The target is a plastocyanin-like domain-containing protein from Pseudomonadota. Its site consists of several β-strands and neighboring loops, rich in methionine, and the binder is a 124-residue nanobody. All effects on binding described here, like the structures behind them, are computed rather than measured.

Target sequence: MTEKGQHQPIIVRSGERVVLSLHNMSMMAHPMHLHGHVFQVVGLNGRRVAGALRDTVHVSPMSMVDVALDAGEAARWMLHCHHMPHLATGMITEFAVTASA

Starting nanobody: QVQLVESGGGLVQAGGSLRLSCAASGFTSDDYIMGWYRQAPGKQRELVAAIDSGGNAMYGDSVKGRFTISRGNAKNTVYLQMNSLSVEDTAVYYCARYPPIGVYPEGYDPPGYWGQGTQVTVSS

Co-folded model of the target and the binder:
Amino acid sequence: MTEKGQHQPIIVRSGERVVLSLHNMSMMAHPMHLHGHVFQVVGLNGRRVAGALRDTVHVSPMSMVDVALDAGEAARWMLHCHHMPHLATGMITEFAVTASA
Amino acid sequence: QVQLVESGGGLVQAGGSLRLSCAASGFTSDDYIMGWYRQAPGKQRELVAAIDSGGNAMYGDSVKGRFTISRGNAKNTVYLQMNSLSVEDTAVYYCARYPPIGVYPEGYDPPGYWGQGTQVTVSS
Repeated sequence: MTEKGQHQPIIVRSGERVVLSLHNMSMMAHPMHLHGHVFQVVGLNGRRVAGALRDTVHVSPMSMVDVALDAGEAARWMLHCHHMPHLATGMITEFAVTASA
Repeated sequence: QVQLVESGGGLVQAGGSLRLSCAASGFTSDDYIMGWYRQAPGKQRELVAAIDSGGNAMYGDSVKGRFTISRGNAKNTVYLQMNSLSVEDTAVYYCARYPPIGVYPEGYDPPGYWGQGTQVTVSS
């Protein structure tokens, strides 16, 4: 796949344990929020940690945060930055939970 | 088709200077961060310096005041000026280019790109 600024949804099954990497490669901190789920912070810049459960995490400038969660109800959920200019420019990722077979 | 090519690495005596270059090609977006990471043997890769499209720079704590990142006139090249080098700066230096914000599954190679690296060796 070529680099073309694509937003690709993250697709998982309901009840699936997933780990997501939240990358902030900008010069400001970003609150990253996942609708409909709580997650545990399990990594900071590649280093494993045992963090608290939350639905939002501040990601520091030039940093990566790994979060672990159990996918919940089947739906199309949103994962996005709360900073309005980034939301308005489409810095949104869909977290699509499909029904369990 | 997308490519990052590092150059300028080599052997240098402690206290000396080196200038690394990274040329990017095949990219179609201007809204990216470019930067340098390094990895010493047995250590994890760490941020050295990053620069955004507006020229704002950020540095790792261990290199602040000694290293300077800059963009070339063509905007697809970044430079890392490394001054006052010490043995602890010995590492493979990687150029990287990332979108500003991203969310990826674990183990996914994010759409950011890495060069193959250039070795910097600082002798005492």

In the starting model, CDR3 runs along a target strand, with binder P100, G102, Y104 and E106 forming backbone hydrogen bonds to target M25, H23, S21 and V19, respectively. Binder I33, L47, A50 and M58 gather around target M62. Each variant is compared with the parent, the best design up to that point.

## Variant 1: D52->Y

Binder D52, in CDR2, rests against target M27. Changing it to tyrosine is predicted to weaken binding greatly, and the parent stays. The variant cannot be placed reliably on the target, possibly because an aromatic ring needs more room than the space beside M27 allows.

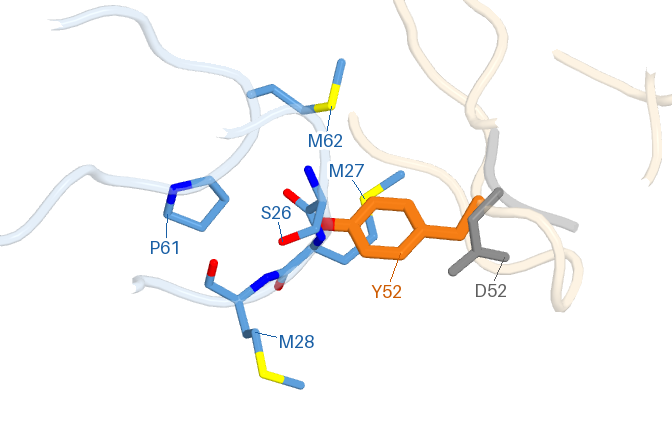
D52->Y laid onto the parent's pose, with the old side chain in gray, the new one in orange and target S26, M27, M28, P61 and M62 in blue. Each close-up shows one of several predicted models, with close polar atoms joined by dashes; a bond that most other predictions lack is treated as absent in the text.

## Variant 2: T28->E

This change puts glutamate in place of CDR1 residue T28, which only grazes target E3. Predicted binding is about the same, and the change is not kept. The new residue makes a hydrogen bond to E3 involving the backbone, and binder P100 gains one to target S26. These gains may be offset by lost packing of binder A50 and M58 against target M62 and P61, respectively.

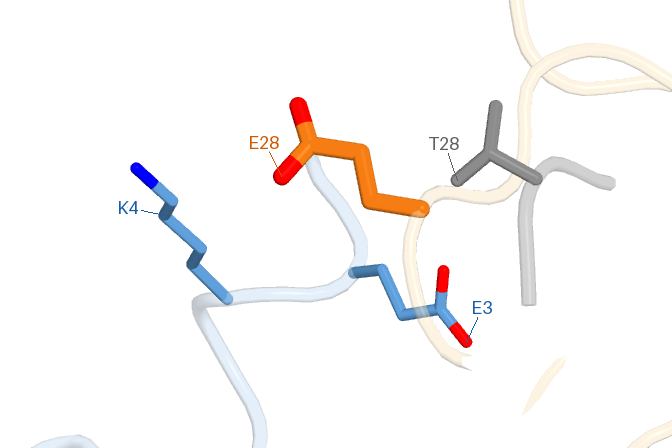
T28->E beside target E3 and K4.

## Variant 3: G102->K

Lysine replaces G102, a CDR3 residue whose backbone pairs with that of target H23. The change is predicted to weaken binding and is dropped. No dependable pose emerges, so the cause is uncertain, but a long, positively charged side chain may be hard to accommodate against the target strand.

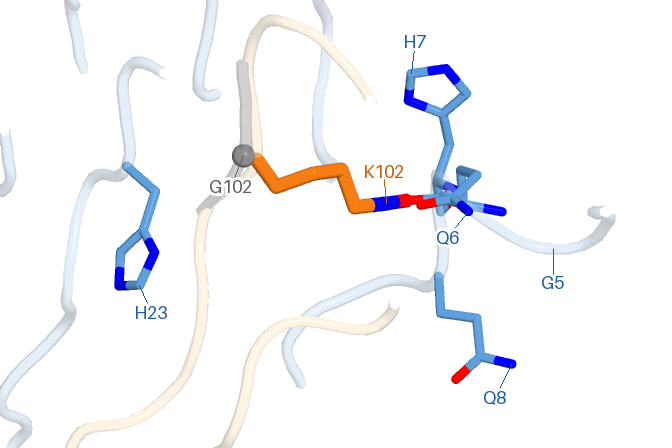
G102->K with target G5, Q6, H7, Q8 and H23.

## Variant 4: Y32->N

In CDR1, Y32 lies against target E3 and is changed to the smaller asparagine. Computed binding hardly moves, so tyrosine remains. N32 has no consistent contact with the target, which suggests that the ring's contact with E3 contributes little.

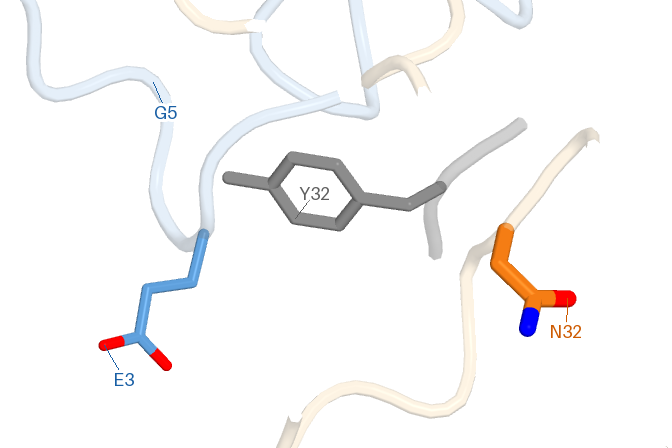
Y32->N near target E3 and G5.

## Variant 5: Y98->Q

Y98, at the base of CDR3, touches target M25. Glutamine in its place is predicted to strengthen binding, and this variant becomes the parent. Q98 still touches M25, while binder I33 moves from M25 to target M27 and binder P111 takes over from P110 against target H23. A slimmer, more flexible side chain may let the surrounding residues settle more comfortably.

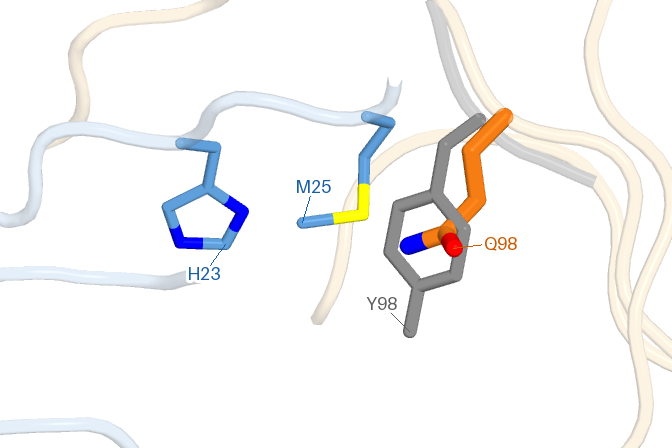
Y98->Q with target H23 and M25.

## Variant 6: P111->H

Histidine is substituted for CDR3 residue P111, which now sits against target H23. A large loss of binding is predicted, and proline is retained. H111 only brushes target M25. Binder P110 returns to H23, but binder I33 loses target M27 and M62. The rigid proline ring probably supports a loop shape on which other parts of the interface depend.

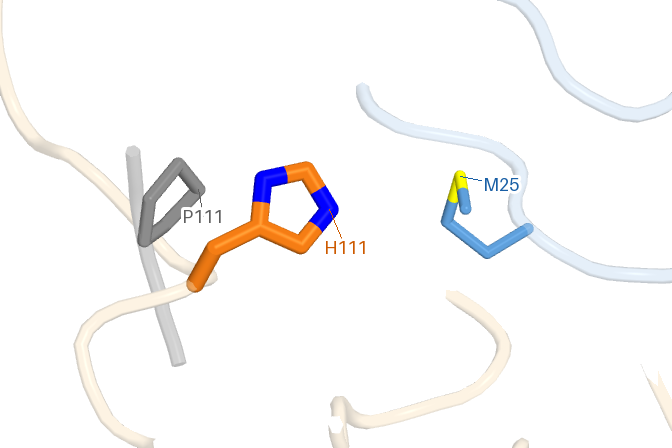
P111->H and target M25, with the parent laid onto the variant's pose.

## Variant 7: P99->L

CDR3 residue P99, in marginal contact with target M25, becomes leucine. The change leaves predicted binding essentially level and is not carried forward. L99 reaches target Q6 and the pose shifts: binder I33 trades target M27 for M25, and binder P111 leaves target H23. The gains and losses appear to cancel.

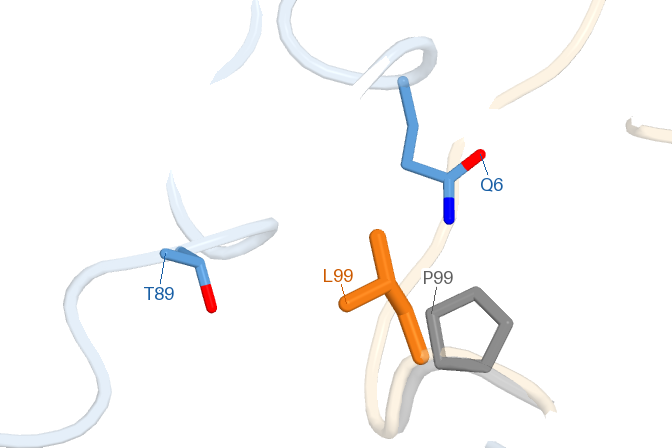
P99->L with target Q6 and T89.

## Variant 8: G102->I

Binder G102, hydrogen-bonded through its backbone to target H23, is changed to isoleucine. This is predicted to strengthen binding, and the new parent carries both Y98->Q and G102->I. I102 keeps the backbone bond and adds packing against target H23 and M25. The pose shifts, bringing binder I33 and A50 onto M25 and moving binder L47 from target M62 to M64, while I33 leaves target M27 and M62.

Isoleucine is nonpolar and β-branched, so it plausibly favors the strand conformation while covering surface that glycine leaves bare. Lysine's difficulty here therefore seems to lie in its charge or length, since there is room for a side chain.

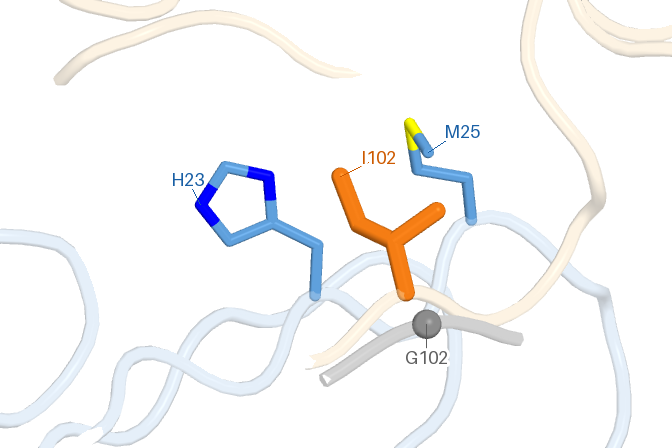
G102->I beside target H23 and M25.

## Variant 9: V103->I

V103 in CDR3 nestles among target I10, L22 and L79. Lengthening it to isoleucine has no clear effect on predicted binding, and valine stays. I103 meets the same residues, suggesting that valine already fills this hydrophobic patch adequately.

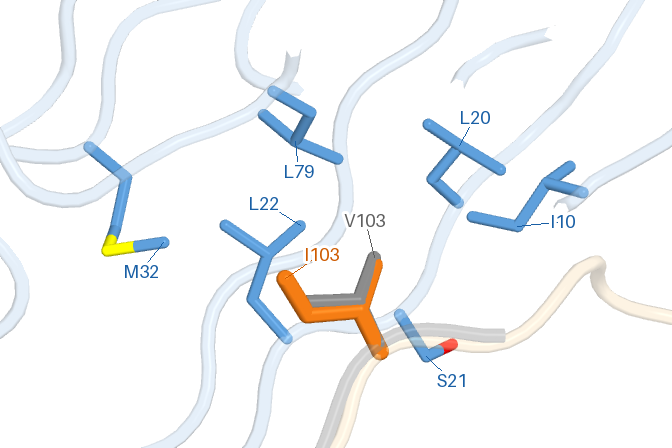
V103->I among target I10, L20, S21, L22, M32 and L79.

## Variant 10: D109->E

Glutamate replaces D109, a CDR3 residue without a lasting target contact. The variant is predicted to bind about as well as the parent, which is kept. E109 also stays clear of the target. Elsewhere, binder D61 touches target N45 and binder E106 approaches the similarly charged target D66, effects that may be small or opposed.

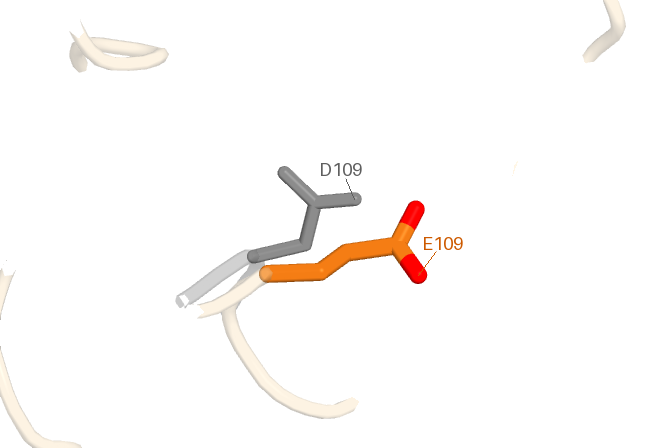
D109->E, with no target residue close enough to be drawn.

## Variant 11: I101->V

CDR3 residue I101 contacts target N24, H30 and M91 and is shortened to valine. Modelled binding is practically unchanged, so the parent stands. V101 preserves those contacts, and binder M58 gains target M64. Either branched nonpolar side chain appears sufficient here.

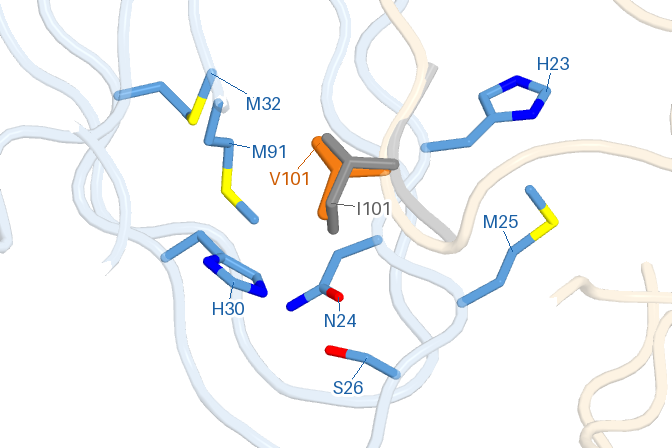
I101->V with nearby target residues, including N24, H30, M32 and M91.

## Variant 12: D52->N

In this parent, binder D52 only skims target M25, M27 and M62. Changing it to asparagine is predicted neither to strengthen nor to weaken binding appreciably, and aspartate remains. N52 makes the same light contacts. Binder N56 and M58 gain target M62 and M64, respectively, while binder A50, Q98 and I102 lose M25. Together with the earlier tyrosine variant, this suggests that size matters more than charge at position 52.

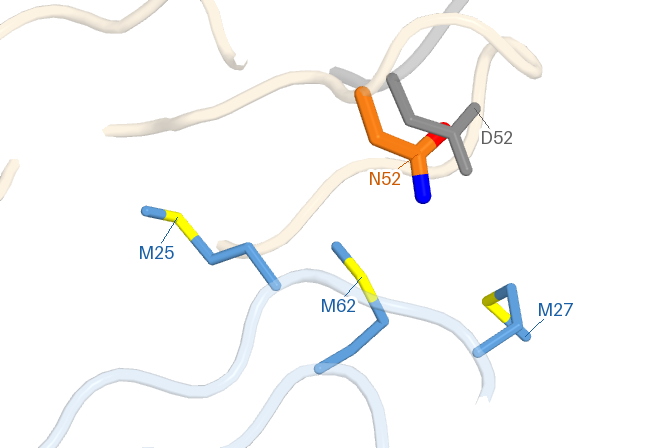
D52->N near target M25, M27 and M62.

## Variant 13: I33->R

Arginine takes the place of CDR1 residue I33, which leans on target M25. The change is predicted to strengthen binding and joins Y98->Q and G102->I in the parent. R33 packs against target E3 and M25, forms a salt bridge and a backbone hydrogen bond with E3, and hydrogen-bonds to the backbone of M25.

The pose shifts, bringing framework residue Y37 against target M25 and M64, and framework Q44 against target G46. Binder M58 loses target M25 and S63, and binder I102 also loses M25. Arginine probably suits the position because its aliphatic stem preserves nonpolar contact while its charged tip reaches an acidic partner.

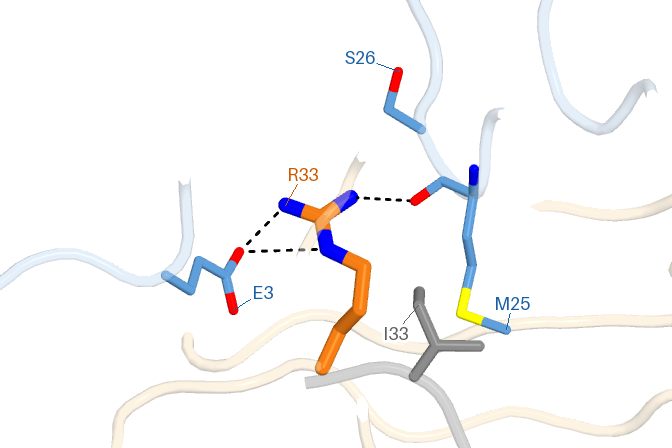
I33->R with target E3, M25 and S26.

## Variant 14: Y104->R

CDR3 residue Y104 pairs with the backbone of target S21, lies against S21 and H23, and hydrogen-bonds to H23. Replacing it with arginine is predicted to weaken binding sharply, and tyrosine is retained. The variant has no trustworthy pose. A flexible, charged chain likely cannot reproduce the fit of the flat ring over the target strand.

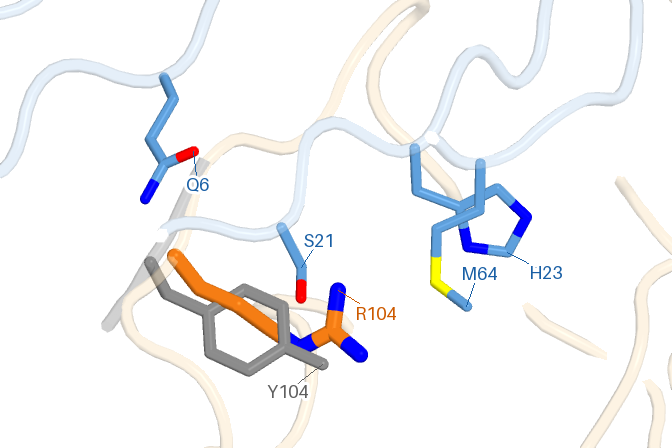
Y104->R with target Q6, S21, H23 and M64.

## Variant 15: P99->L

Leucine again replaces binder P99, which in the current parent contacts target G5. Predicted binding falls steeply, and the change is discarded. No reliable arrangement of the complex is found. The same change is neutral before G102->I and I33->R are introduced, so the present pose may leave less room here or rely more on proline's constrained backbone.

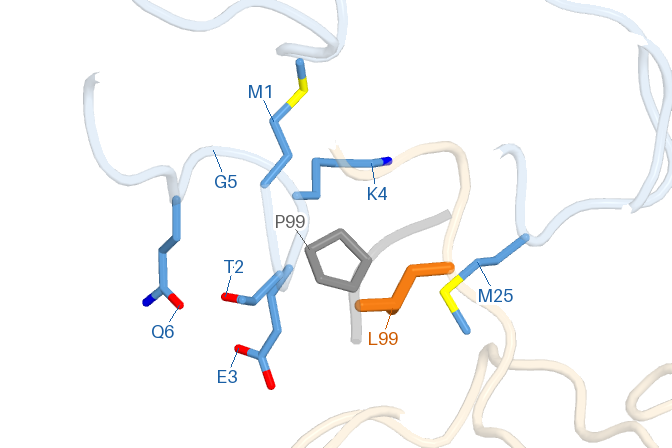
P99->L beside target M1 through Q6 and M25.

## Variant 16: P99->V

Binder P99, against target G5, is changed to valine. This is predicted to weaken binding severely, leaving the parent in place. The pose is again too uncertain for contacts to be assigned. Because valine is close to proline in size, the ring's shape and backbone constraint offer a likelier explanation than bulk alone.

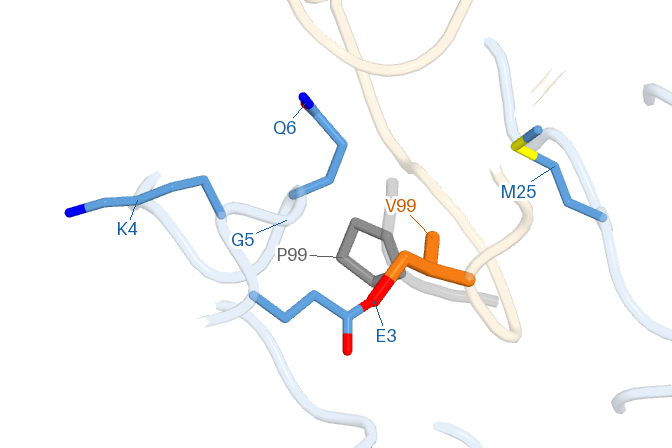
P99->V beside target E3, K4, G5, Q6 and M25.

## Variant 17: I102->R

Binder I102, which rests on target H23 and pairs with its backbone, becomes arginine. Much weaker binding is predicted, and isoleucine stays. R102 keeps the backbone bond but loses the packing. Binder R33 also loses its salt bridge and packing with target E3, and binder L47 leaves target M25. As with lysine, a long cationic side chain seems poorly suited to this position.

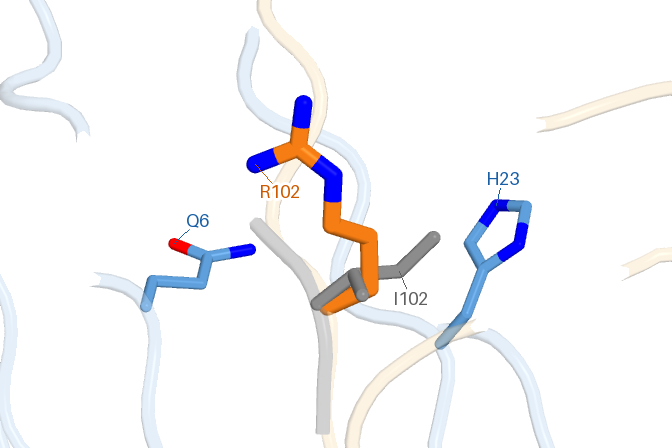
I102->R with target Q6 and H23.

## The resulting design

The best design combines I33->R, Y98->Q and G102->I. It is predicted to bind far more strongly than the starting nanobody, and its interface is modelled with confidence.

Final sequence: QVQLVESGGGLVQAGGSLRLSCAASGFTSDDYRMGWYRQAPGKQRELVAAIDSGGNAMYGDSVKGRFTISRGNAKNTVYLQMNSLSVEDTAVYYCARQPPIIVYPEGYDPPGYWGQGTQVTVSS

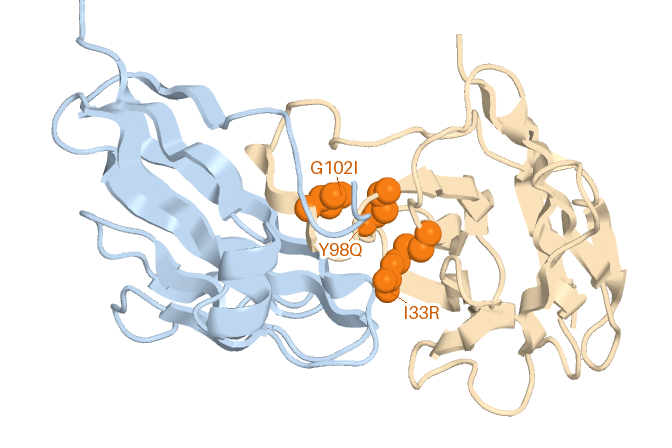
The whole final complex, with the target in pale blue, the binder in pale orange and the side chains changed by I33->R, Y98->Q and G102->I as orange spheres.

## What the predictions favor

The predictions favor a CDR3 that pairs with the target strand from V19 to M25 through the backbones of binder positions 100, 102, 104 and 106. Branched nonpolar side chains suit the middle of this stretch. Isoleucine or valine serves at 101, near target H30 and M91, and at 103, among target I10, L22 and L79. Isoleucine at 102 and tyrosine at 104 cover target H23.

Around this core, the models favor arginine at binder position 33, bridging target E3 and M25, and glutamine over tyrosine at 98. Binder Y37, L47, A50 and M58 supply a largely nonpolar face for the target's methionines, although no variant tests them directly. The changes tried at binder positions 28, 32 and 109 make little predicted difference.

The predictions argue against long, positively charged side chains at binder positions 102 and 104, and against a bulky ring at 52, where aspartate or asparagine fits. They also favor keeping the binder's prolines at 111 and, in the final pose, at 99, where the rings probably hold CDR3 in shape against the target strand.